# Nanobody Side Chains at a Tryptophan Site of a DUF4283 Protein

A tryptophan on a helix, its broad ring able both to pack against nonpolar groups and to donate a hydrogen bond, marked the site studied on a DUF4283 domain-containing protein from Brassicaceae. The binder was a nanobody (VHH). All structures and binding changes were computed from modelled interfaces, and none was measured.

Target sequence: MNRKFSTAEKGKGIDQPVEPTRATRVRVPHFDPAELVHNHDLMLIGRITNPKIQKMWALLPFLADHWKVSSRPVCADMGHERFQYQFACEEDIQLIMANRPYHFAHWMVILQRWEPTVASPFPSQIPFWIKVHGVPSHLWSNAMLLSLASNIGHFESSEIITSSARVRVMINGLKPLIISSTLEFSTGDEVKAELVYERLEIHCSLCHMLDHDIKECPESEERQSHKYIENTQREDKC

Starting nanobody: QVQLQESGGGLVQAGGSLRLSCAASGSNLSNDALGWYRQAPGKQREFVAISAPGFPYSAGSVKGRFTISRDNAKNTVYLQMNSLEPEDTAVYYCNVDTRYGQYWGQGTQVTVSA

Modelled complex:
Amino acid sequence: MNRKFSTAEKGKGIDQPVEPTRATRVRVPHFDPAELVHNHDLMLIGRITNPKIQKMWALLPFLADHWKVSSRPVCADMGHERFQYQFACEEDIQLIMANRPYHFAHWMVILQRWEPTVASPFPSQIPFWIKVHGVPSHLWSNAMLLSLASNIGHFESSEIITSSARVRVMINGLKPLIISSTLEFSTGDEVKAELVYERLEIHCSLCHMLDHDIKECPESEERQSHKYIENTQREDKC
Amino acid sequence: QVQLQESGGGLVQAGGSLRLSCAASGSNLSNDALGWYRQAPGKQREFVAISAPGFPYSAGSVKGRFTISRDNAKNTVYLQMNSLEPEDTAVYYCNVDTRYGQYWGQGTQVTVSA
Repeated sequence: MNRKFSTAEKGKGIDQPVEPTRATRVRVPHFDPAELVHNHDLMLIGRITNPKIQKMWALLPFLADHWKVSSRPVCADMGHERFQYQFACEEDIQLIMANRPYHFAHWMVILQRWEPTVASPFPSQIPFWIKVHGVPSHLWSNAMLLSLASNIGHFESSEIITSSARVRVMINGLKPLIISSTLEFSTGDEVKAELVYERLEIHCSLCHMLDHDIKECPESEERQSHKYIENTQREDKC
Repeated sequence: QVQLQESGGGLVQAGGSLRLSCAASGSNLSNDALGWYRQAPGKQREFVAISAPGFPYSAGSVKGRFTISRDNAKNTVYLQMNSLEPEDTAVYYCNVDTRYGQYWGQGTQVTVSA
């Protein structure tokens, strides 16, 4: 008689999943996702930046109340600090996307159109208008703004008026904001530009992340811990 | 081990007012978001209001009638409910979401008679 693995014997030792995950691997047969992708054409995906304060059960109705669109969108908490909204028409989405960035409870909210990706950093992009300070006005050119914007994110547009030069840039909201740049002109002149983000809310003033303030900054704690250790050693010698 | 204790519910006539309280014990919640939900019979639980540091907000369905506030010294959050309507009849739950988990109170019944 061939020794057959009984269900109980397989389940007890040989075929059980690896204990830490209690999970399996499944191979999915090929299929064409095109229709499924199309069903998401009118969907926005968002991510909160501060889960301690920005609670989905309040954020979702807040944004829906805030947007004055033709019909109230259907919302869902997707877990992992992400959410979605399903809209009735493209015009509503264009209005909402044009008025980014958004915030809730003084913290930034990331919002993008749905994309067929499995990448965990999605969504990550926030559009900002960035004013460029510290550059003399005779150096304000669209080429300078394009170069600056392309260095820090994805350029969308620029605006030069008598009193200001600014650029619209899609920024990675999961990384520290770049707050200054050194511009090197063809004349050999170097100018340090300060980058001022419009409609930016609470963020870390030390490391410039969007997910905490300076009181909770890991870099501040490391500096304080390092300084405290040095001071303690000096006091012992007294 | 946060414990939440609601009070202030009861029967009230339409147009009346009630003030709900949620007293927290077991932890200082001054830096946490606290909120109120309600659930009417046969309906899903509905967001009513949230108090986050520097940010009170009431849902659109009750905006202008309900105001959330907080007394950090007493570790207590309040819901002032004015201009009550029969549709506000529900069990009102206090909630806090901490780094140790999400905690709910037992609920307090609010009944608004016509």

Residues are numbered sequentially along each chain, without an antibody scheme, and every change refers to the nanobody. The target presented W57, A58, P61, F62 and D65 on helices, and I53, K55 and F104 to H106 on loops. Each mutant was made from, and compared with, the running best, initially the starting nanobody.

## 1. Y57S

The nanobody's Y57, in CDR2, packed against target F62 and hydrogen-bonded to target D65. Replacing it with serine was predicted to weaken binding greatly, and no reliable pose emerged. Serine keeps a hydroxyl, but it probably lacked both the reach to meet D65 and the surface to cover F62.

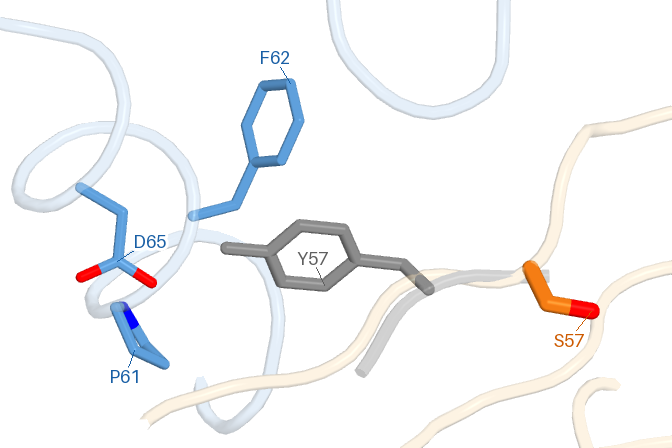
Y57S overlaid on the earlier pose near target P61, F62 and D65, with the old side chain gray, the new one orange and target residues blue. Throughout, dashed lines are the polar contacts of just the one model drawn; the text counts only contacts that most of the models share.

## 2. D97S/Q102P

In CDR3, D97 lay against target K55 and formed a salt bridge with it, while Q102 only grazed target W57. The pair of changes was predicted to weaken binding sharply, leaving the complex without a dependable model. Serine cannot supply the charge and proline restricts the backbone, so either could have contributed.

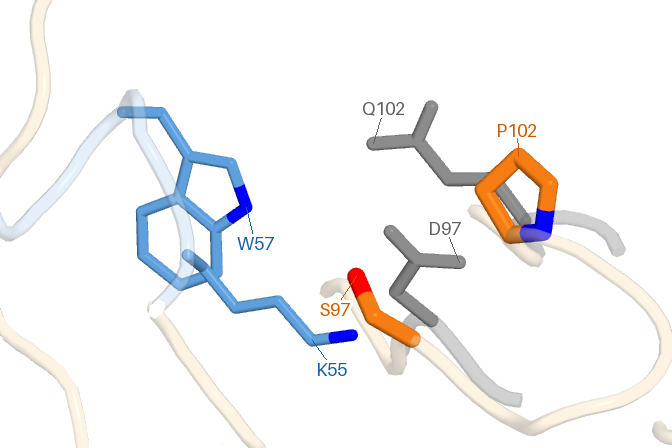
D97S/Q102P overlaid on the earlier pose, with target K55 and W57.

## 3. A59R/N95L

A59 in CDR2 had marginal contact with target D65, as did N95 in CDR3 with target W57. Together these changes were predicted to strengthen binding, and the mutant became the running best.

L95 now packed on the tryptophan, and the nanobody's D97 gained both packing and a hydrogen bond to that ring. A nonpolar leucine plausibly suited the aromatic surface better than asparagine had. The gain came even though R59 sat near the like charge of target R72, the nanobody's G54 lost its backbone hydrogen bond to target H106, and its F55 left target F62.

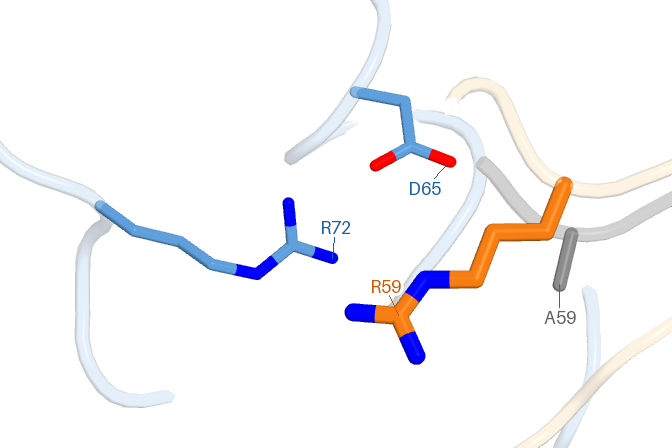
A59R, with target D65 and R72.

## 4. G54D/D97S

G54 in CDR2 now only brushed target H106, whereas D97 engaged both K55 and W57 of the target. A large weakening of binding was predicted for this mutant, which could not be placed with confidence. Besides the loss of the salt bridge, replacing a flexible glycine may have strained CDR2.

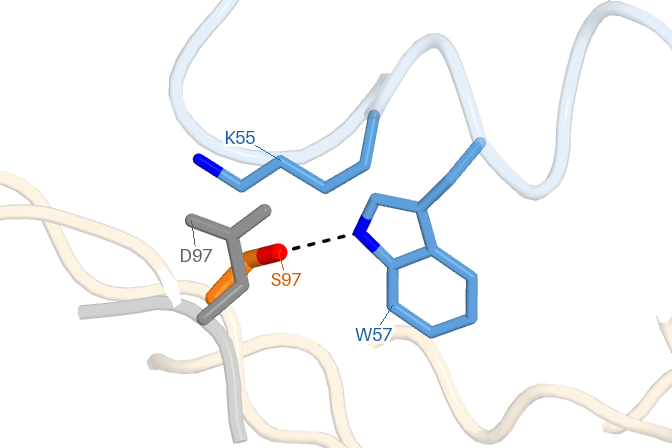
D97S, with target K55 and W57.

## 5. A52I/D97S

Here a change at A52, a CDR2 residue just within reach of target I53, accompanied removal of the aspartate that bridged to target K55. The combination was predicted to weaken binding severely. With no trustworthy pose, the contacts could not explain the size of the loss or assign any of it to isoleucine.

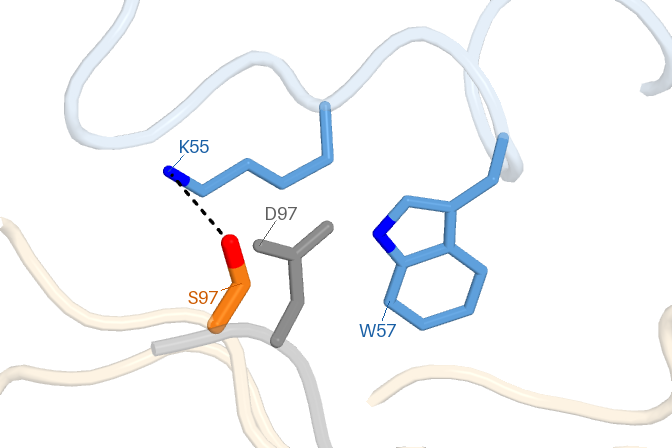
D97S beside target K55 and W57.

## 6. F55G/D97Y

The nanobody's F55 rested on the target loop at F104 and A105, and D97 held target K55 and W57. Changing both was predicted to weaken binding greatly, and no convincing complex was found. Glycine removed an aromatic contact while tyrosine put a bulky neutral ring in place of a small charged group, probably disturbing two parts of the interface at once.

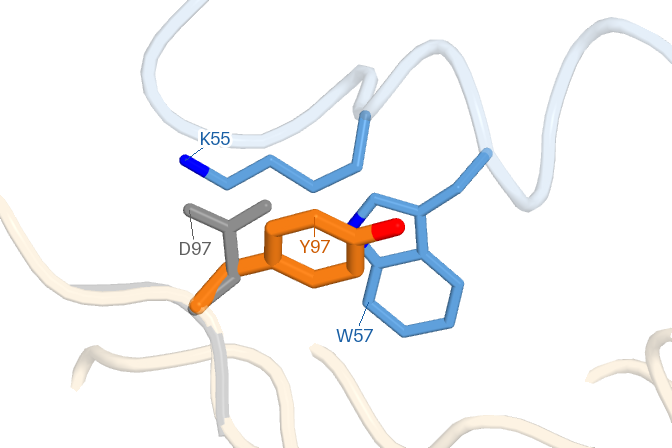
D97Y overlaid on the earlier pose, with target K55 and W57.

## 7. R59A

The nanobody's R59 lay close to target R72. Restoring alanine was predicted to strengthen binding, and this mutant became the running best. A59 made only faint contact with target D65, so the benefit probably came from relieving repulsion between positive charges. Only N95L now distinguished the design from the start, which identified leucine as the useful change in mutant 3.

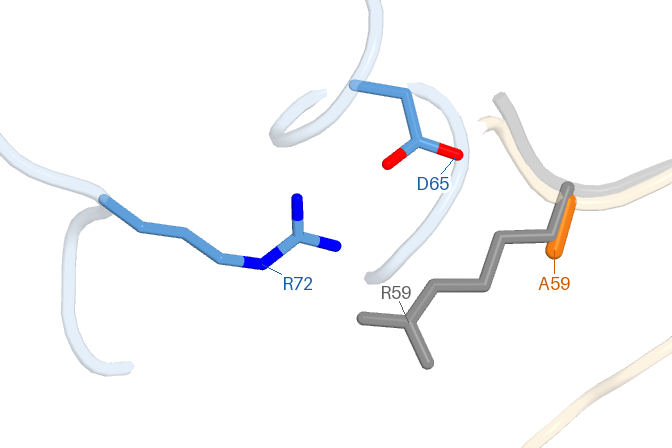
R59A, with target D65 and R72.

## 8. G35E/A52L

G35 in CDR1 barely reached target W57, and A52 was similarly peripheral to target I53. Enlarging both was predicted to weaken binding markedly, with no reliable pose. Glutamate may have forced bulk and an unpaired charge against the tryptophan, although its effect could not be separated from that of leucine.

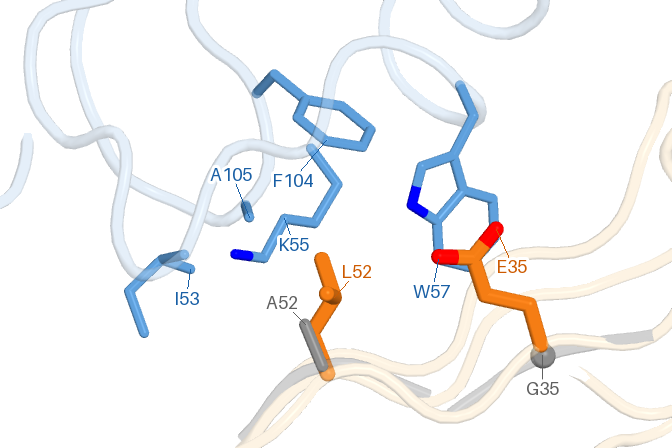
G35E/A52L overlaid on the earlier pose, with target I53, K55, W57, F104 and A105.

## 9. L34A/D97S

L34 in CDR1 skirted target W57, while D97 hydrogen-bonded to that ring and paired with target K55. This mutant was predicted to weaken binding. A34 remained marginal, S97 kept the hydrogen bond and its packing on K55, and the nanobody's Y37 gained a hydrogen bond to the backbone of W57. The salt bridge and position 97's packing on W57 were gone, however, which likely accounted for the decline.

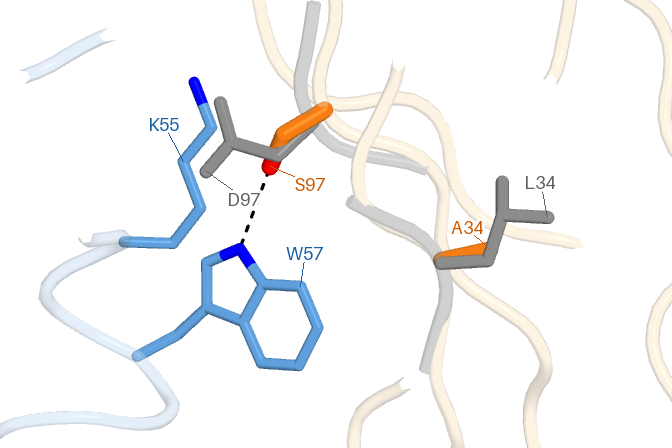
L34A/D97S, with the old binder overlaid on the new pose near target K55 and W57.

## 10. S58N/L95N

The nanobody's S58, in CDR2, had no persistent contact with the target, whereas L95 packed on target W57. Binding was predicted to weaken greatly, and the pose became uncertain. Giving up the leucine probably contributed. Yet the starting design had bound in the model with N95, so S58N may have done harm as well.

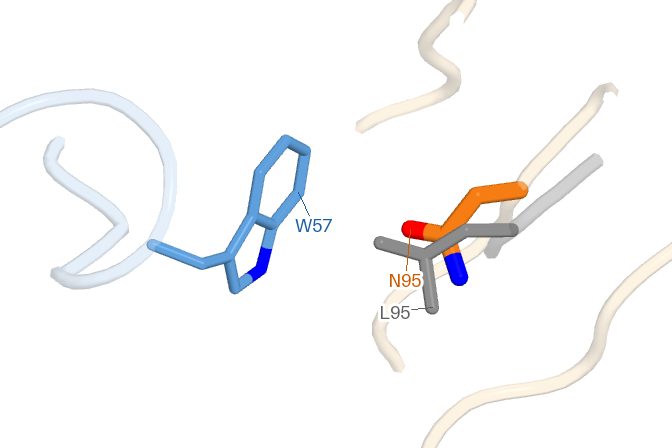
L95N, with target W57.

## 11. P53E

The nanobody's P53, in CDR2, packed against target I53. Glutamate was predicted to leave binding about the same, and the running best was retained. E53 also packed on the isoleucine, suggesting that its methylene groups could stand in for the proline ring while its charge added little.

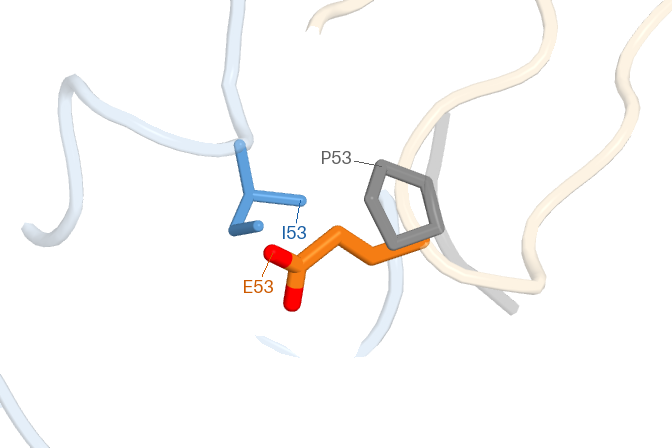
P53E, with target I53.

## 12. D97S

D97, in contact with target K55 and W57, was next changed by itself. Serine was predicted to weaken binding. As in mutant 9, the hydrogen bond to W57 survived and Y37 gained one to its backbone, but the salt bridge and position 97's packing on the ring were lost. The nanobody's I50 also drew away from K55. A neutral hydroxyl apparently replaced only part of what the carboxylate provided.

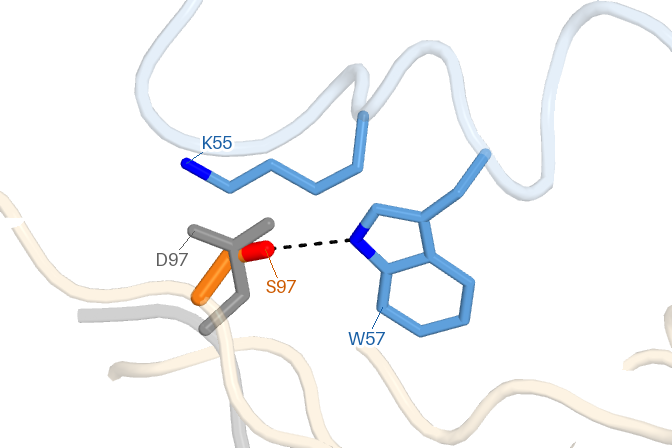
The single change D97S, with target K55 and W57.

## 13. Y57T/D97S

This mutant altered both the tyrosine that contacted target F62 and D65 and the aspartate that contacted target K55 and W57. It was predicted to weaken binding severely and yielded no dependable pose. The loss exceeded that of D97S alone, implicating Y57T. Like serine, threonine was probably too short to do the tyrosine's work.

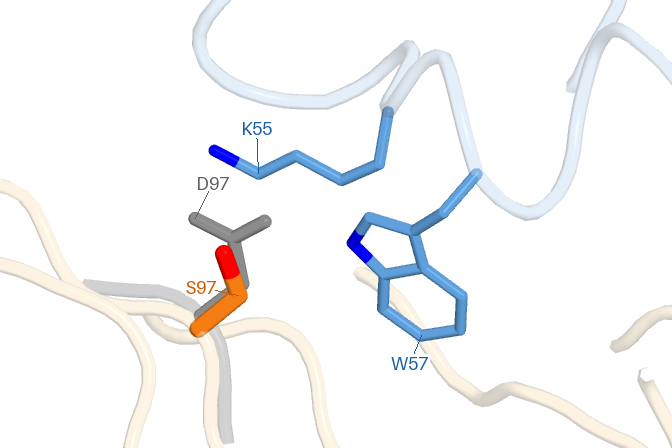
D97S overlaid on the earlier pose beside target K55 and W57.

## 14. A52I/P56T

Within CDR2, A52 scarcely touched target I53, and P56 had no lasting target contact. The two changes were predicted to strengthen binding, giving a new running best. I52 packed on target I53, the nanobody's P53 lost that contact, and T56 still made no steady contact. Isoleucine probably offered a better nonpolar partner, and removing a proline may have let the loop adjust, but neither change was tested alone.

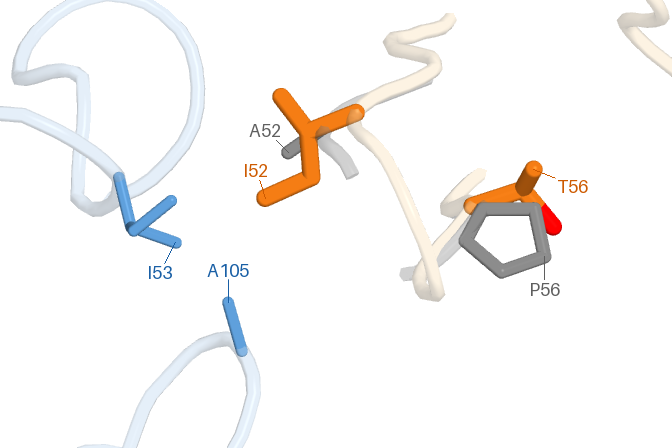
A52I/P56T, with target I53 and A105.

## What the predictions favored

The best design overall carried A52I/P56T/N95L. It had a confidently modelled interface and was predicted to bind far more strongly than the start.

Final nanobody: QVQLQESGGGLVQAGGSLRLSCAASGSNLSNDALGWYRQAPGKQREFVAISIPGFTYSAGSVKGRFTISRDNAKNTVYLQMNSLEPEDTAVYYCLVDTRYGQYWGQGTQVTVSA

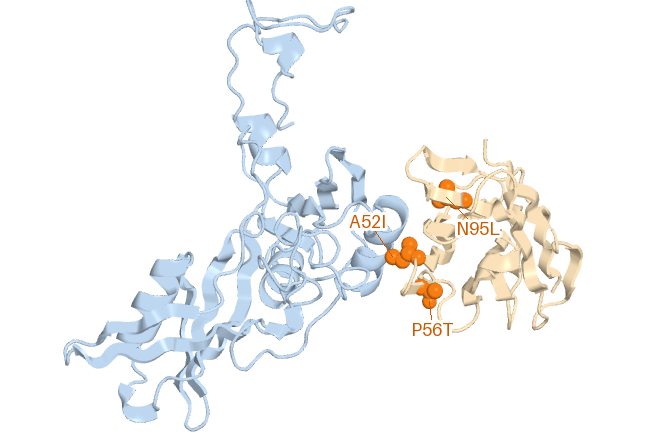
The final complex, with the target pale blue, the binder pale orange and side chains that differ from the start as orange spheres.

The predictions favored enclosing target W57 with nonpolar and aromatic groups: leucine at nanobody position 95, together with Y37, F47 and I50, which were never varied. They also favored aspartate at 97, pairing with target K55 while hydrogen-bonding to W57, and tyrosine at 57, spanning target F62 and D65. The nanobody's F55 covered target F104 and A105, and isoleucine at 52 met target I53 in the presence of T56, although neither contribution was isolated. Nanobody position 53 accepted either proline or glutamate.

The changes to avoid, by these predictions, were short side chains at nanobody position 57, loss of the negative charge at 97, and arginine at 59, where it faced target R72.